# Side-chain replacements in a minibinder against Regulator of CtrA degradation

The binder covers a largely helical surface of the Regulator of CtrA degradation from Alphaproteobacteria, where methionines, leucines and phenylalanines lie among serines, histidines and charged residues. The binder has 72 residues and meets this surface mainly through its third helix, with further contacts from its first helix and N-terminal loop.

Target sequence: MGKVATTVNWLDRTFDETMSLLIEAEQYHAYRFEHQVRHLVPVKRLALTKESLRVTSRLSHMMSWLMSEKAILNDEITRQDFAQNTQPLAQEDICVEPTNTPIEDCPRALQSLRRRSWELFMRATRIEGMLRQ

Starting binder sequence: MTRSEYFQLFDELVDSDLTAAEIVEVLEEIEDELLRKRKRAAKSGKNGPKRVLVYSLAIILARILIGLFRLA

In silico complex, binder last:
Amino acid sequence: MGKVATTVNWLDRTFDETMSLLIEAEQYHAYRFEHQVRHLVPVKRLALTKESLRVTSRLSHMMSWLMSEKAILNDEITRQDFAQNTQPLAQEDICVEPTNTPIEDCPRALQSLRRRSWELFMRATRIEGMLRQ
Amino acid sequence: MTRSEYFQLFDELVDSDLTAAEIVEVLEEIEDELLRKRKRAAKSGKNGPKRVLVYSLAIILARILIGLFRLA
């Protein structure tokens, strides 16, 4: 009972946090990113585009995982089926790569998205690790 | 198509042999279909809200990718 209630609380909080960050990333990429990087030399634009893809990948994997955990909680799928058919978040090499390395000319908004998506993803890998055993 | 299938489709598309322009075209077609599916799901009763959520997440991801690949 206590563990189930605690799981629902963290799941809802993590889902809301991930959704909020995903919406923020969408708004940033729709209205701000191109304007902030269009004047950079191509190698720098590519580096920032790569980090944007990494942020997007983290949030996409997070949402997929969170929806699966909600489905397990609602008895729509079993934890055994989930574990057998999905790769652990910790094995998503692109997503777990640390983001504390400075990137030259990185806009503050992108640096914030980098840091928050990584911290959220790494927290999720620890939680999933506990749930998979 | 399930939520997992949409995320897998986007991963495969990004890793494909397609050019950035071709990826944008495919994503725009996917976005348009998702918008239509979301509109229909919003009129649905029982499973409508769950489907609206799945389609909305996929739309958000498609828009992010469109923006990134138009820059490339």
């Amino acid at each position: 009972m206590g563990k189930v209630a605690t799981t629902v609380n963290w799941l809802d909080r993590t889902f809301d946090e991930t959704m909020s960050l995903l919406i923020e990333a969408e708004q940033y990429h729709a209205y701000r990113f191109e304007h902030q990087v269009r004047h950079l030399v191509p190698v720098k634009r590519l580096a920032l585009t790569k980090e944007s893809l990494r942020v997007t990948s983290r949030l996409s994997h997070m949402m997929s995982w969170l929806m699966s955990e909600k489905a397990i909680l609602n008895d729509e799928i079993t934890r055994q089926d989930f574990a057998q058919n999905t790769q652990p978040l910790a094995q998503e090499d692109i997503c777990v790569e640390p983001t504390n390395t400075p990137i030259e000319d990185c806009p503050r908004a992108l640096q914030s998205l980098r840091r928050r998506s990584w911290e959220l993803f790494m927290r999720a890998t620890r939680i999933e690790g506990m749930l998979r055993q | 198509m399930t939520r997992s299938e949409y995320f897998q489709l986007f991963d495969e598309l990004v890793d494909s042999d397609l050019t950035a322009a071709e990826i944008v075209e495919v994503l725009e077609e996917i976005e348009d279909e998702l918008l239509r599916k979301r509109k229909r799901a919003a009129k649905s009763g029982k499973n409508g809200p769950k489907r609206v959520l799945v389609y909305s997440l996929a739309i958000i991801l498609a828009r992010i990718l469109i923006g990134l690949f138009r820059l490339a």

All structures and effects on binding here are computational predictions, not measurements. Each variant makes one replacement in the working design, the best binder up to that point.

1. With valine in place of Arg63, the binder is predicted to fall far short of the working design. Arg63, in the third helix, lies against target Glu26, whose negative charge complements its own. Valine has neither the reach nor the charge, which may explain the loss, although the variant yields no reliable bound structure to examine. Arginine stays.

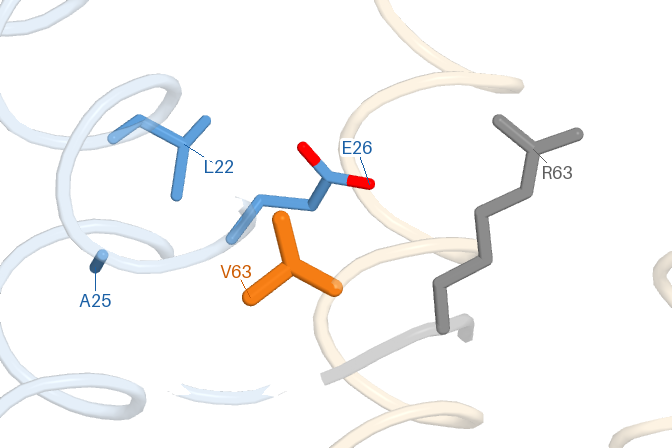
Valine in place of Arg63, overlaid on the earlier pose, with the old side chain gray, the new one orange, and target Leu22, Ala25 and Glu26 blue. Only one of the repeated predictions is pictured each time, with dashes for its possible hydrogen bonds; the description keeps to bonds found in a majority of the models.

2. Computed against the working design, isoleucine in place of Leu68 is strongly positive for binding. This third-helix position keeps target His29, Ser52 and Leu53 and gives up Phe33. Elsewhere, binder Leu65 and Leu71 gain target Thr56 and Arg38, respectively, while binder Arg3 stops packing against target Met67. The two side chains are equal in size, so branching nearer the backbone probably seats the helix better. Ile68 is carried forward.

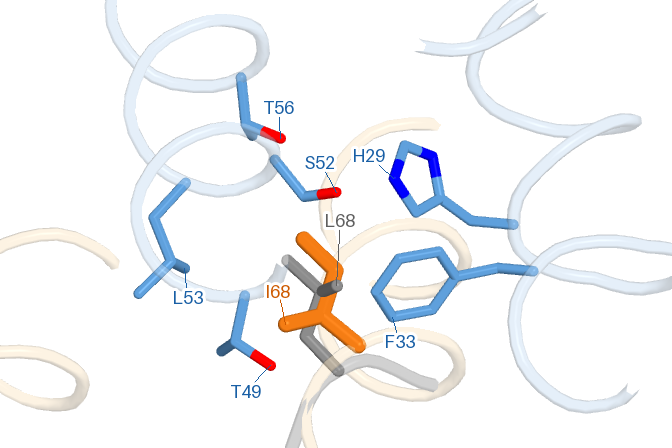
Isoleucine in place of Leu68, among target His29, Phe33, Ser52 and Leu53.

3. With lysine in place of Ile60, modelled binding to the target is far worse. Isoleucine, midway along the third helix, rests on target Leu22 and Glu26. Lysine keeps both, reaches target Ile23 and forms a salt bridge with Glu26. The added contacts may fail to repay the cost of stripping water from a charge beside nonpolar residues. Ile60 is retained.

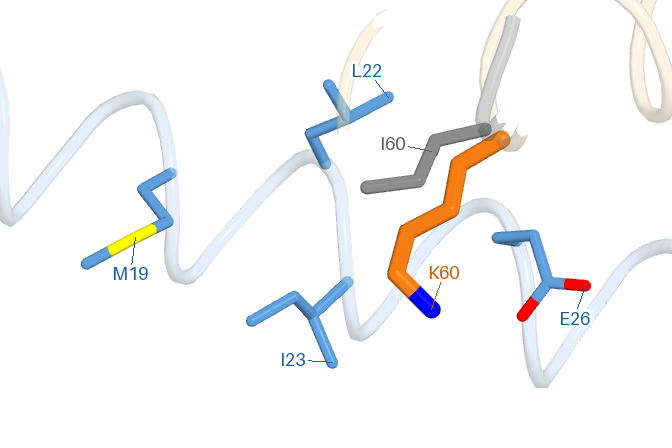
Lysine in place of Ile60, near target Met19, Leu22, Ile23 and Glu26.

4. Glutamate in place of Asp11 is expected to leave the strength of the complex about unchanged. Aspartate, in the first helix, only grazes target His61, whereas glutamate, one methylene longer, hydrogen-bonds to it. Such a bond may gain little when water can satisfy the same groups. The working design keeps Asp11.

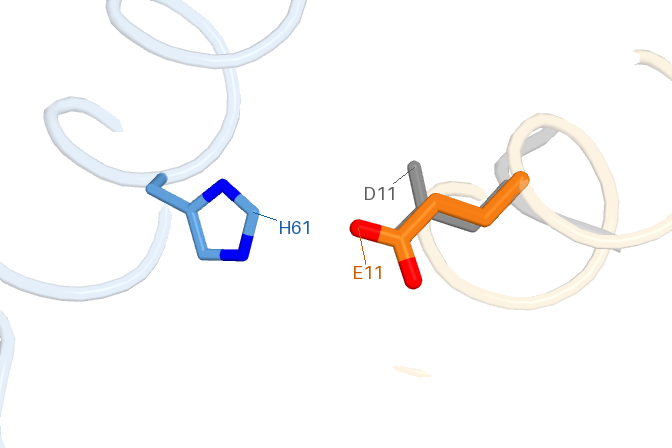
Glutamate in place of Asp11, beside target His61.

5. If valine is put in place of Ile68, predicted binding is poorer. Valine still meets target His29 and Leu53 but trades Ser52 for Thr49. It branches like isoleucine and has one carbon fewer, so, taken with the leucine result, this site appears sensitive to both shape and volume. Ile68 remains.

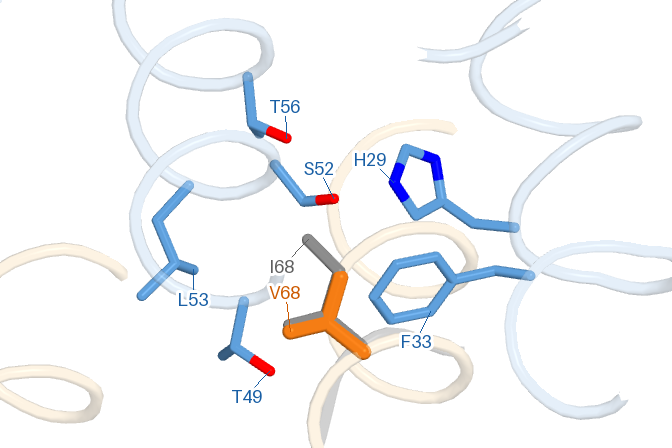
Valine in place of Ile68, among target His29, Thr49, Ser52 and Leu53.

6. The binder bearing lysine in place of Ile64 is predicted to engage the target far less tightly than the working design does. Ile64 projects from the third helix among target Leu22, Ala25, Glu26, His29 and Thr56. The variant cannot be placed on the target with confidence, but a long, charged side chain plausibly fits badly in so enclosed a site. Isoleucine stays.

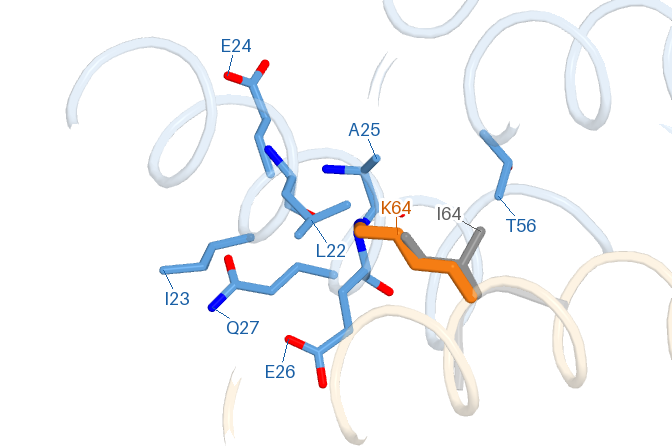
Lysine in place of Ile64, overlaid on the earlier pose near target Leu22, Ala25, Glu26 and Thr56.

7. With lysine in place of Leu65, the binder is expected to underperform the working design. Both side chains lean from the third helix onto target Thr56, so the contacts do not explain the difference. Leu65 is kept.

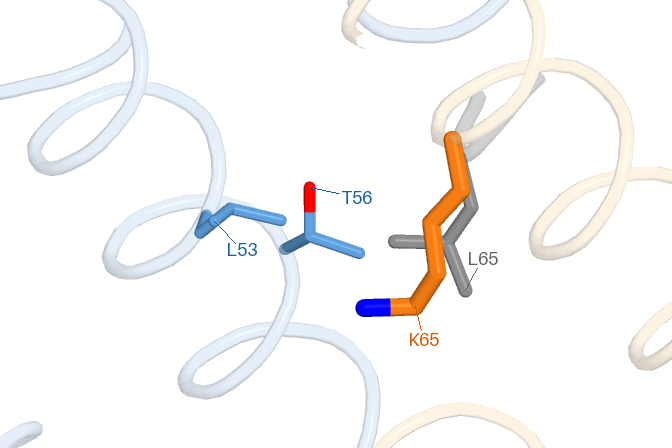
Lysine in place of Leu65, beside target Leu53 and Thr56.

8. Histidine in place of Leu61 gives a computed outcome that is essentially flat for binding. Leucine, in the third helix, sits against target Ser60; histidine hydrogen-bonds to that serine and touches target Thr56. Binder Phe7 gains target Ser60 and binder Leu53 gains target Met67, but binder Leu65 and Leu71 lose target Thr56 and Arg38. Gains and losses seem to cancel, and Leu61 stays.

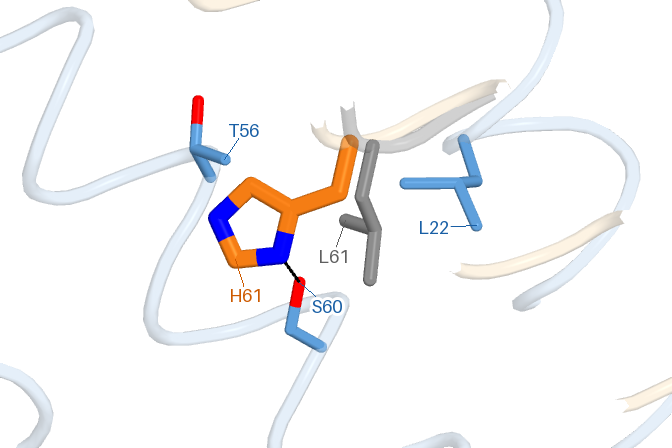
Histidine in place of Leu61, near target Leu22, Thr56 and Ser60.

9. With threonine in place of Leu57, predicted binding is better. Leucine, in the third helix, meets target Met19, Met63 and Met67. The smaller threonine gives up Met19, while binder Arg3 and Leu53 both come to rest against target Met67. Less bulk at this methionine cluster may let other parts of the binder settle closer. Thr57 joins the working design.

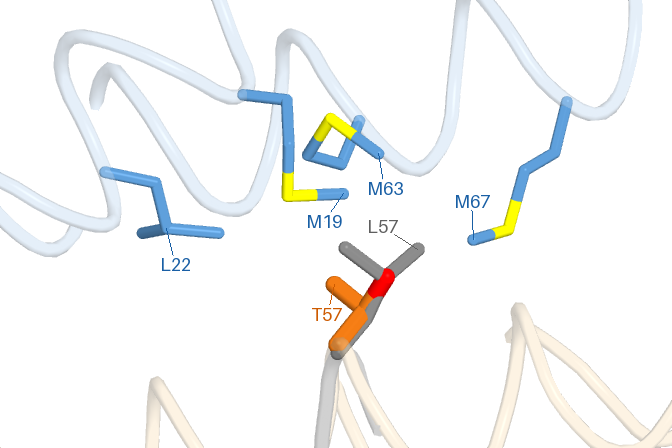
Threonine in place of Leu57, facing target Met19, Met63 and Met67.

10. Alanine in place of Leu71 is expected to strengthen the complex. At the end of the third helix, leucine touches target Phe33, Glu34 and Val37. Alanine loses Val37, but its backbone hydrogen-bonds to target Arg45, perhaps because a methyl group allows a closer approach. Binder Arg3 also shifts from target Met67 to His61 and hydrogen-bonds to target Ser60. Ala71 is carried forward.

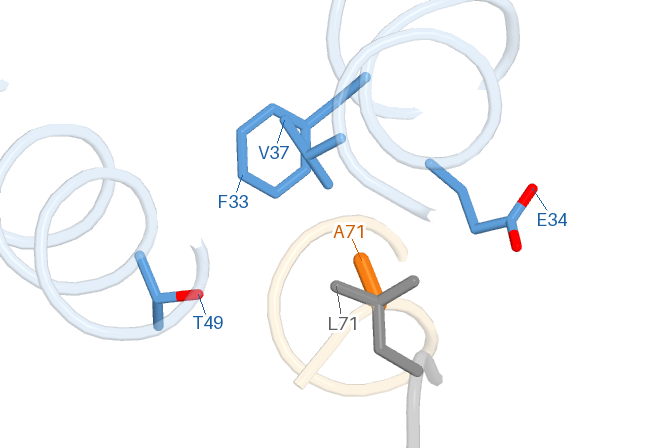
Alanine in place of Leu71, near target Phe33, Glu34 and Val37.

11. If serine is put in place of Ile64, binding is predicted to be far poorer. Isoleucine now contacts target Ala25, Glu26, His29 and Thr56, and the variant has no dependable modelled position. Small, polar serine probably leaves that space unfilled. Together with lysine, it suggests a need for nonpolar bulk, and Ile64 remains.

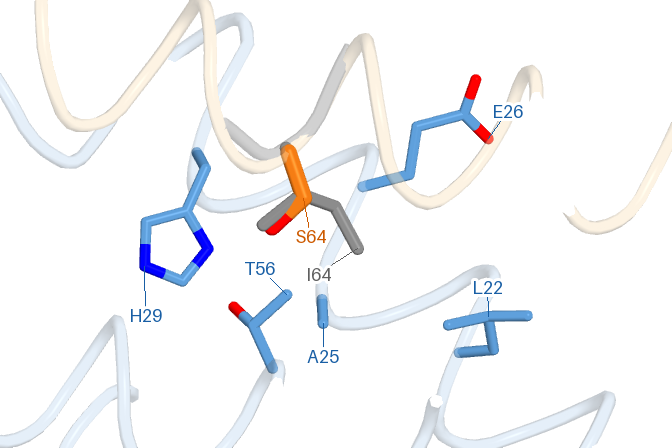
Serine in place of Ile64, overlaid on the earlier pose among target Ala25, Glu26, His29 and Thr56.

12. The binder bearing arginine in place of Leu65 is modelled to engage the target about as tightly as the working design does. Arginine preserves the contact with target Thr56, while binder Arg3 moves from target Ser60 and His61 to Met67 and Ser68. Positive charge alone therefore seems unlikely to explain the lysine result, although the working design has changed since then. Leu65 stays.

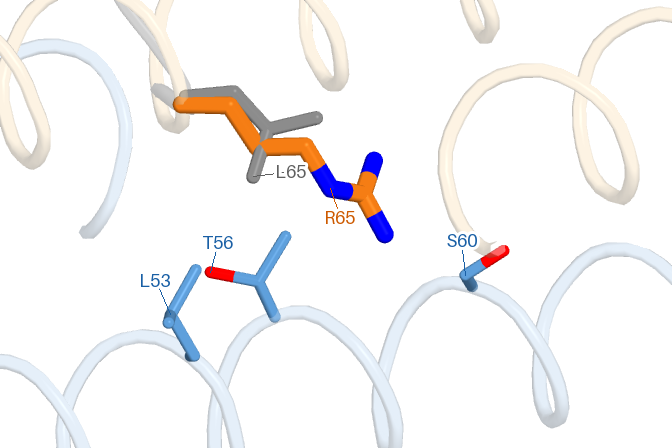
Arginine in place of Leu65, near target Leu53, Thr56 and Ser60.

13. With histidine in place of Arg3, the binder is predicted to roughly match the working design. From the N-terminal loop, arginine hydrogen-bonds to target Ser60 and His61 and touches Ser64. Histidine lies against target Ser64 and Met67 without those bonds, and binder Val54 loses target Met67. The loop appears to have several comparable arrangements. Arg3 is retained.

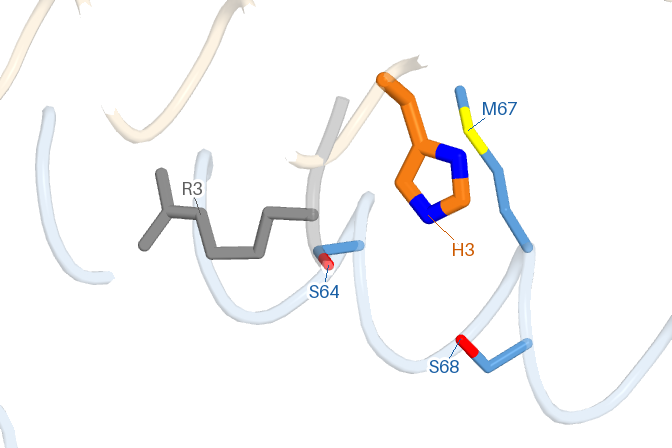
Histidine in place of Arg3, with the old binder overlaid on the new pose near target Ser64, Met67 and Ser68.

14. Computed against the working design, serine in place of Leu65 is negative for binding. Leucine rests on target Thr56, which serine scarcely reaches. Reaching this threonine seems to help, though lysine shows that contact alone is not enough. Leucine is kept.

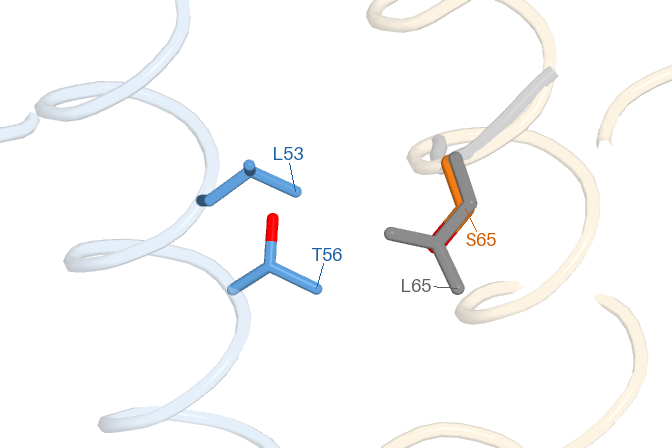
Serine in place of Leu65, beside target Leu53 and Thr56.

15. With aspartate in place of Phe7, modelled binding is worse. The first-helix ring lies on target Ser64, whereas aspartate finds no lasting partner. Binder Phe10 takes over from binder Val14 against target Leu53, binder Arg3 loses its hydrogen bond to target Ser60, and binder Val54 leaves target Met67. A short, charged group here may unsettle the first helix's fit. The replacement is not adopted.

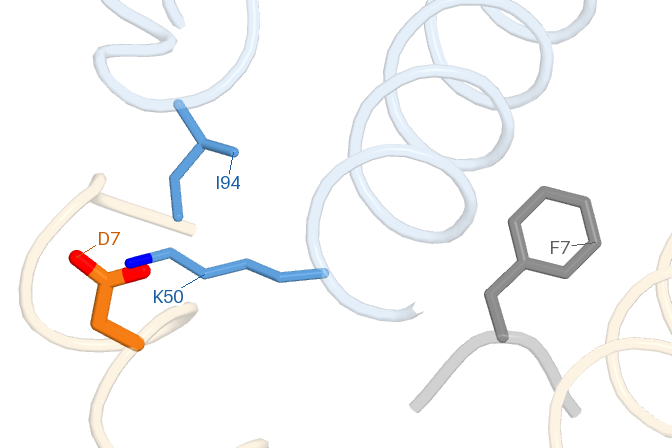
Aspartate in place of Phe7, with the old binder overlaid on the new pose and target Lys50 and Ile94 drawn.

16. Lysine in place of Arg70 is expected to leave the complex about as strong as before. Near the end of the third helix, arginine makes no persistent target contact, and lysine merely brushes target Glu34. Exchanging like charges at the margin presumably matters little. Arg70 stays.

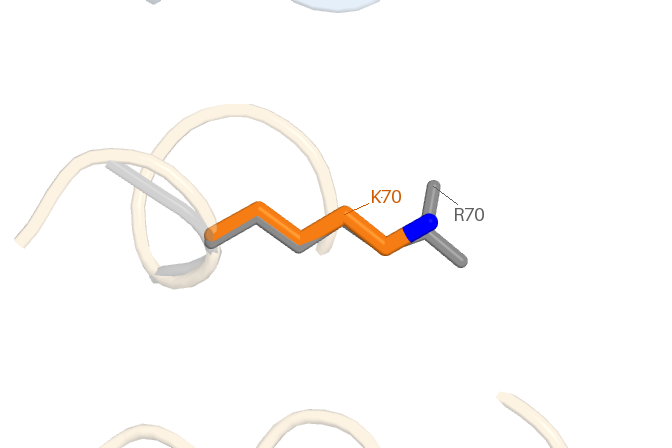
Lysine in place of Arg70, with no target residue close enough to draw.

17. If valine is put in place of Phe69, predicted binding is poorer. Phenylalanine extends from the third helix to target Leu53, a natural nonpolar partner that valine appears too short to reach. Binder Arg3 also loses its hydrogen bond to target Ser60 and its packing against His61, and binder Phe7 leaves target Ser64. Phe69 remains.

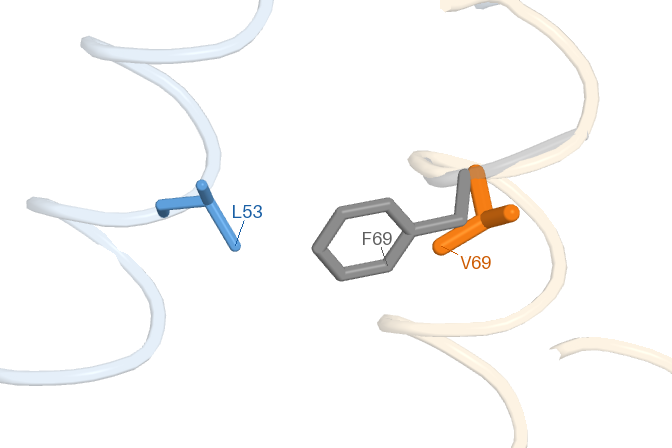
Valine in place of Phe69, near target Leu53.

18. The binder bearing valine in place of Phe7 is predicted to engage the target more tightly than the working design does. Valine rests on target His61, whereas the ring met Ser64. Binder Arg3 moves from target Ser60 and His61 to Met67 and Ser68 and gains a backbone hydrogen bond with Ser64, while binder Thr57 loses target Met67. A compact nonpolar residue may make room for the loop while keeping a contact that aspartate lacks. Val7 is adopted.

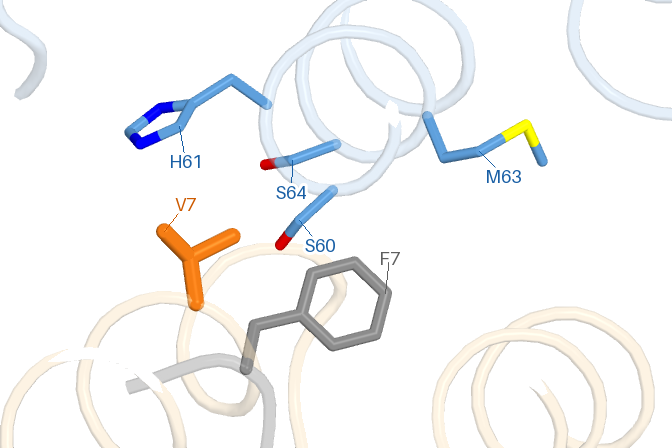
Valine in place of Phe7, near target Ser60, His61, Met63 and Ser64.

The best design overall carries Val7, Thr57, Ile68 and Ala71. It is predicted to bind far better than the start, and its interface is modelled with confidence.

Final binder sequence: MTRSEYVQLFDELVDSDLTAAEIVEVLEEIEDELLRKRKRAAKSGKNGPKRVLVYSTAIILARILIGIFRAA

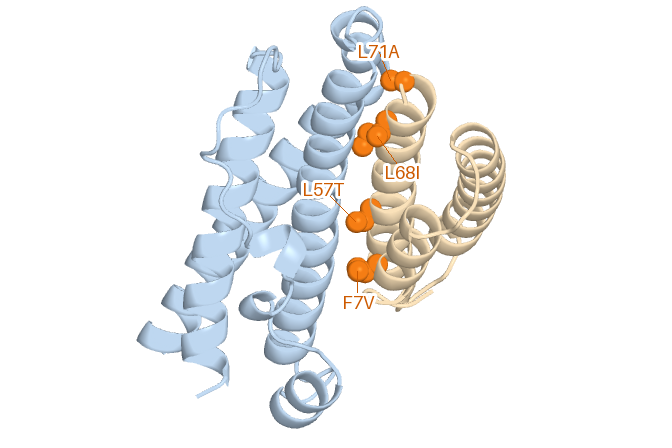
The final complex, with the target pale blue, the binder pale orange and the side chains that differ from the start as orange spheres.

The predictions favor a binder whose third helix presents a mostly nonpolar face to the target. Binder Ile60 covers target Leu22 and Glu26, binder Ile64 sits among target Ala25, Glu26, His29 and Thr56, and binder Ile68 suits target His29, Ser52 and Leu53 better than leucine or valine does. Flanking them, binder Arg63 pairs with target Glu26, binder Phe69 reaches target Leu53, and leucine or arginine at position 65 covers target Thr56.

Around this core, smaller side chains are favored: threonine at 57 beside the target's methionines, alanine at 71 and valine at 7. Binder positions 3, 11, 61 and 70 tolerate the replacements tried without benefiting. The predictions argue against lysine at 60, 64 or 65, serine at 64 or 65, valine at 63 or 69, and aspartate at 7. On this surface they generally reward a well-fitted shape more than an added side-chain hydrogen bond or salt bridge.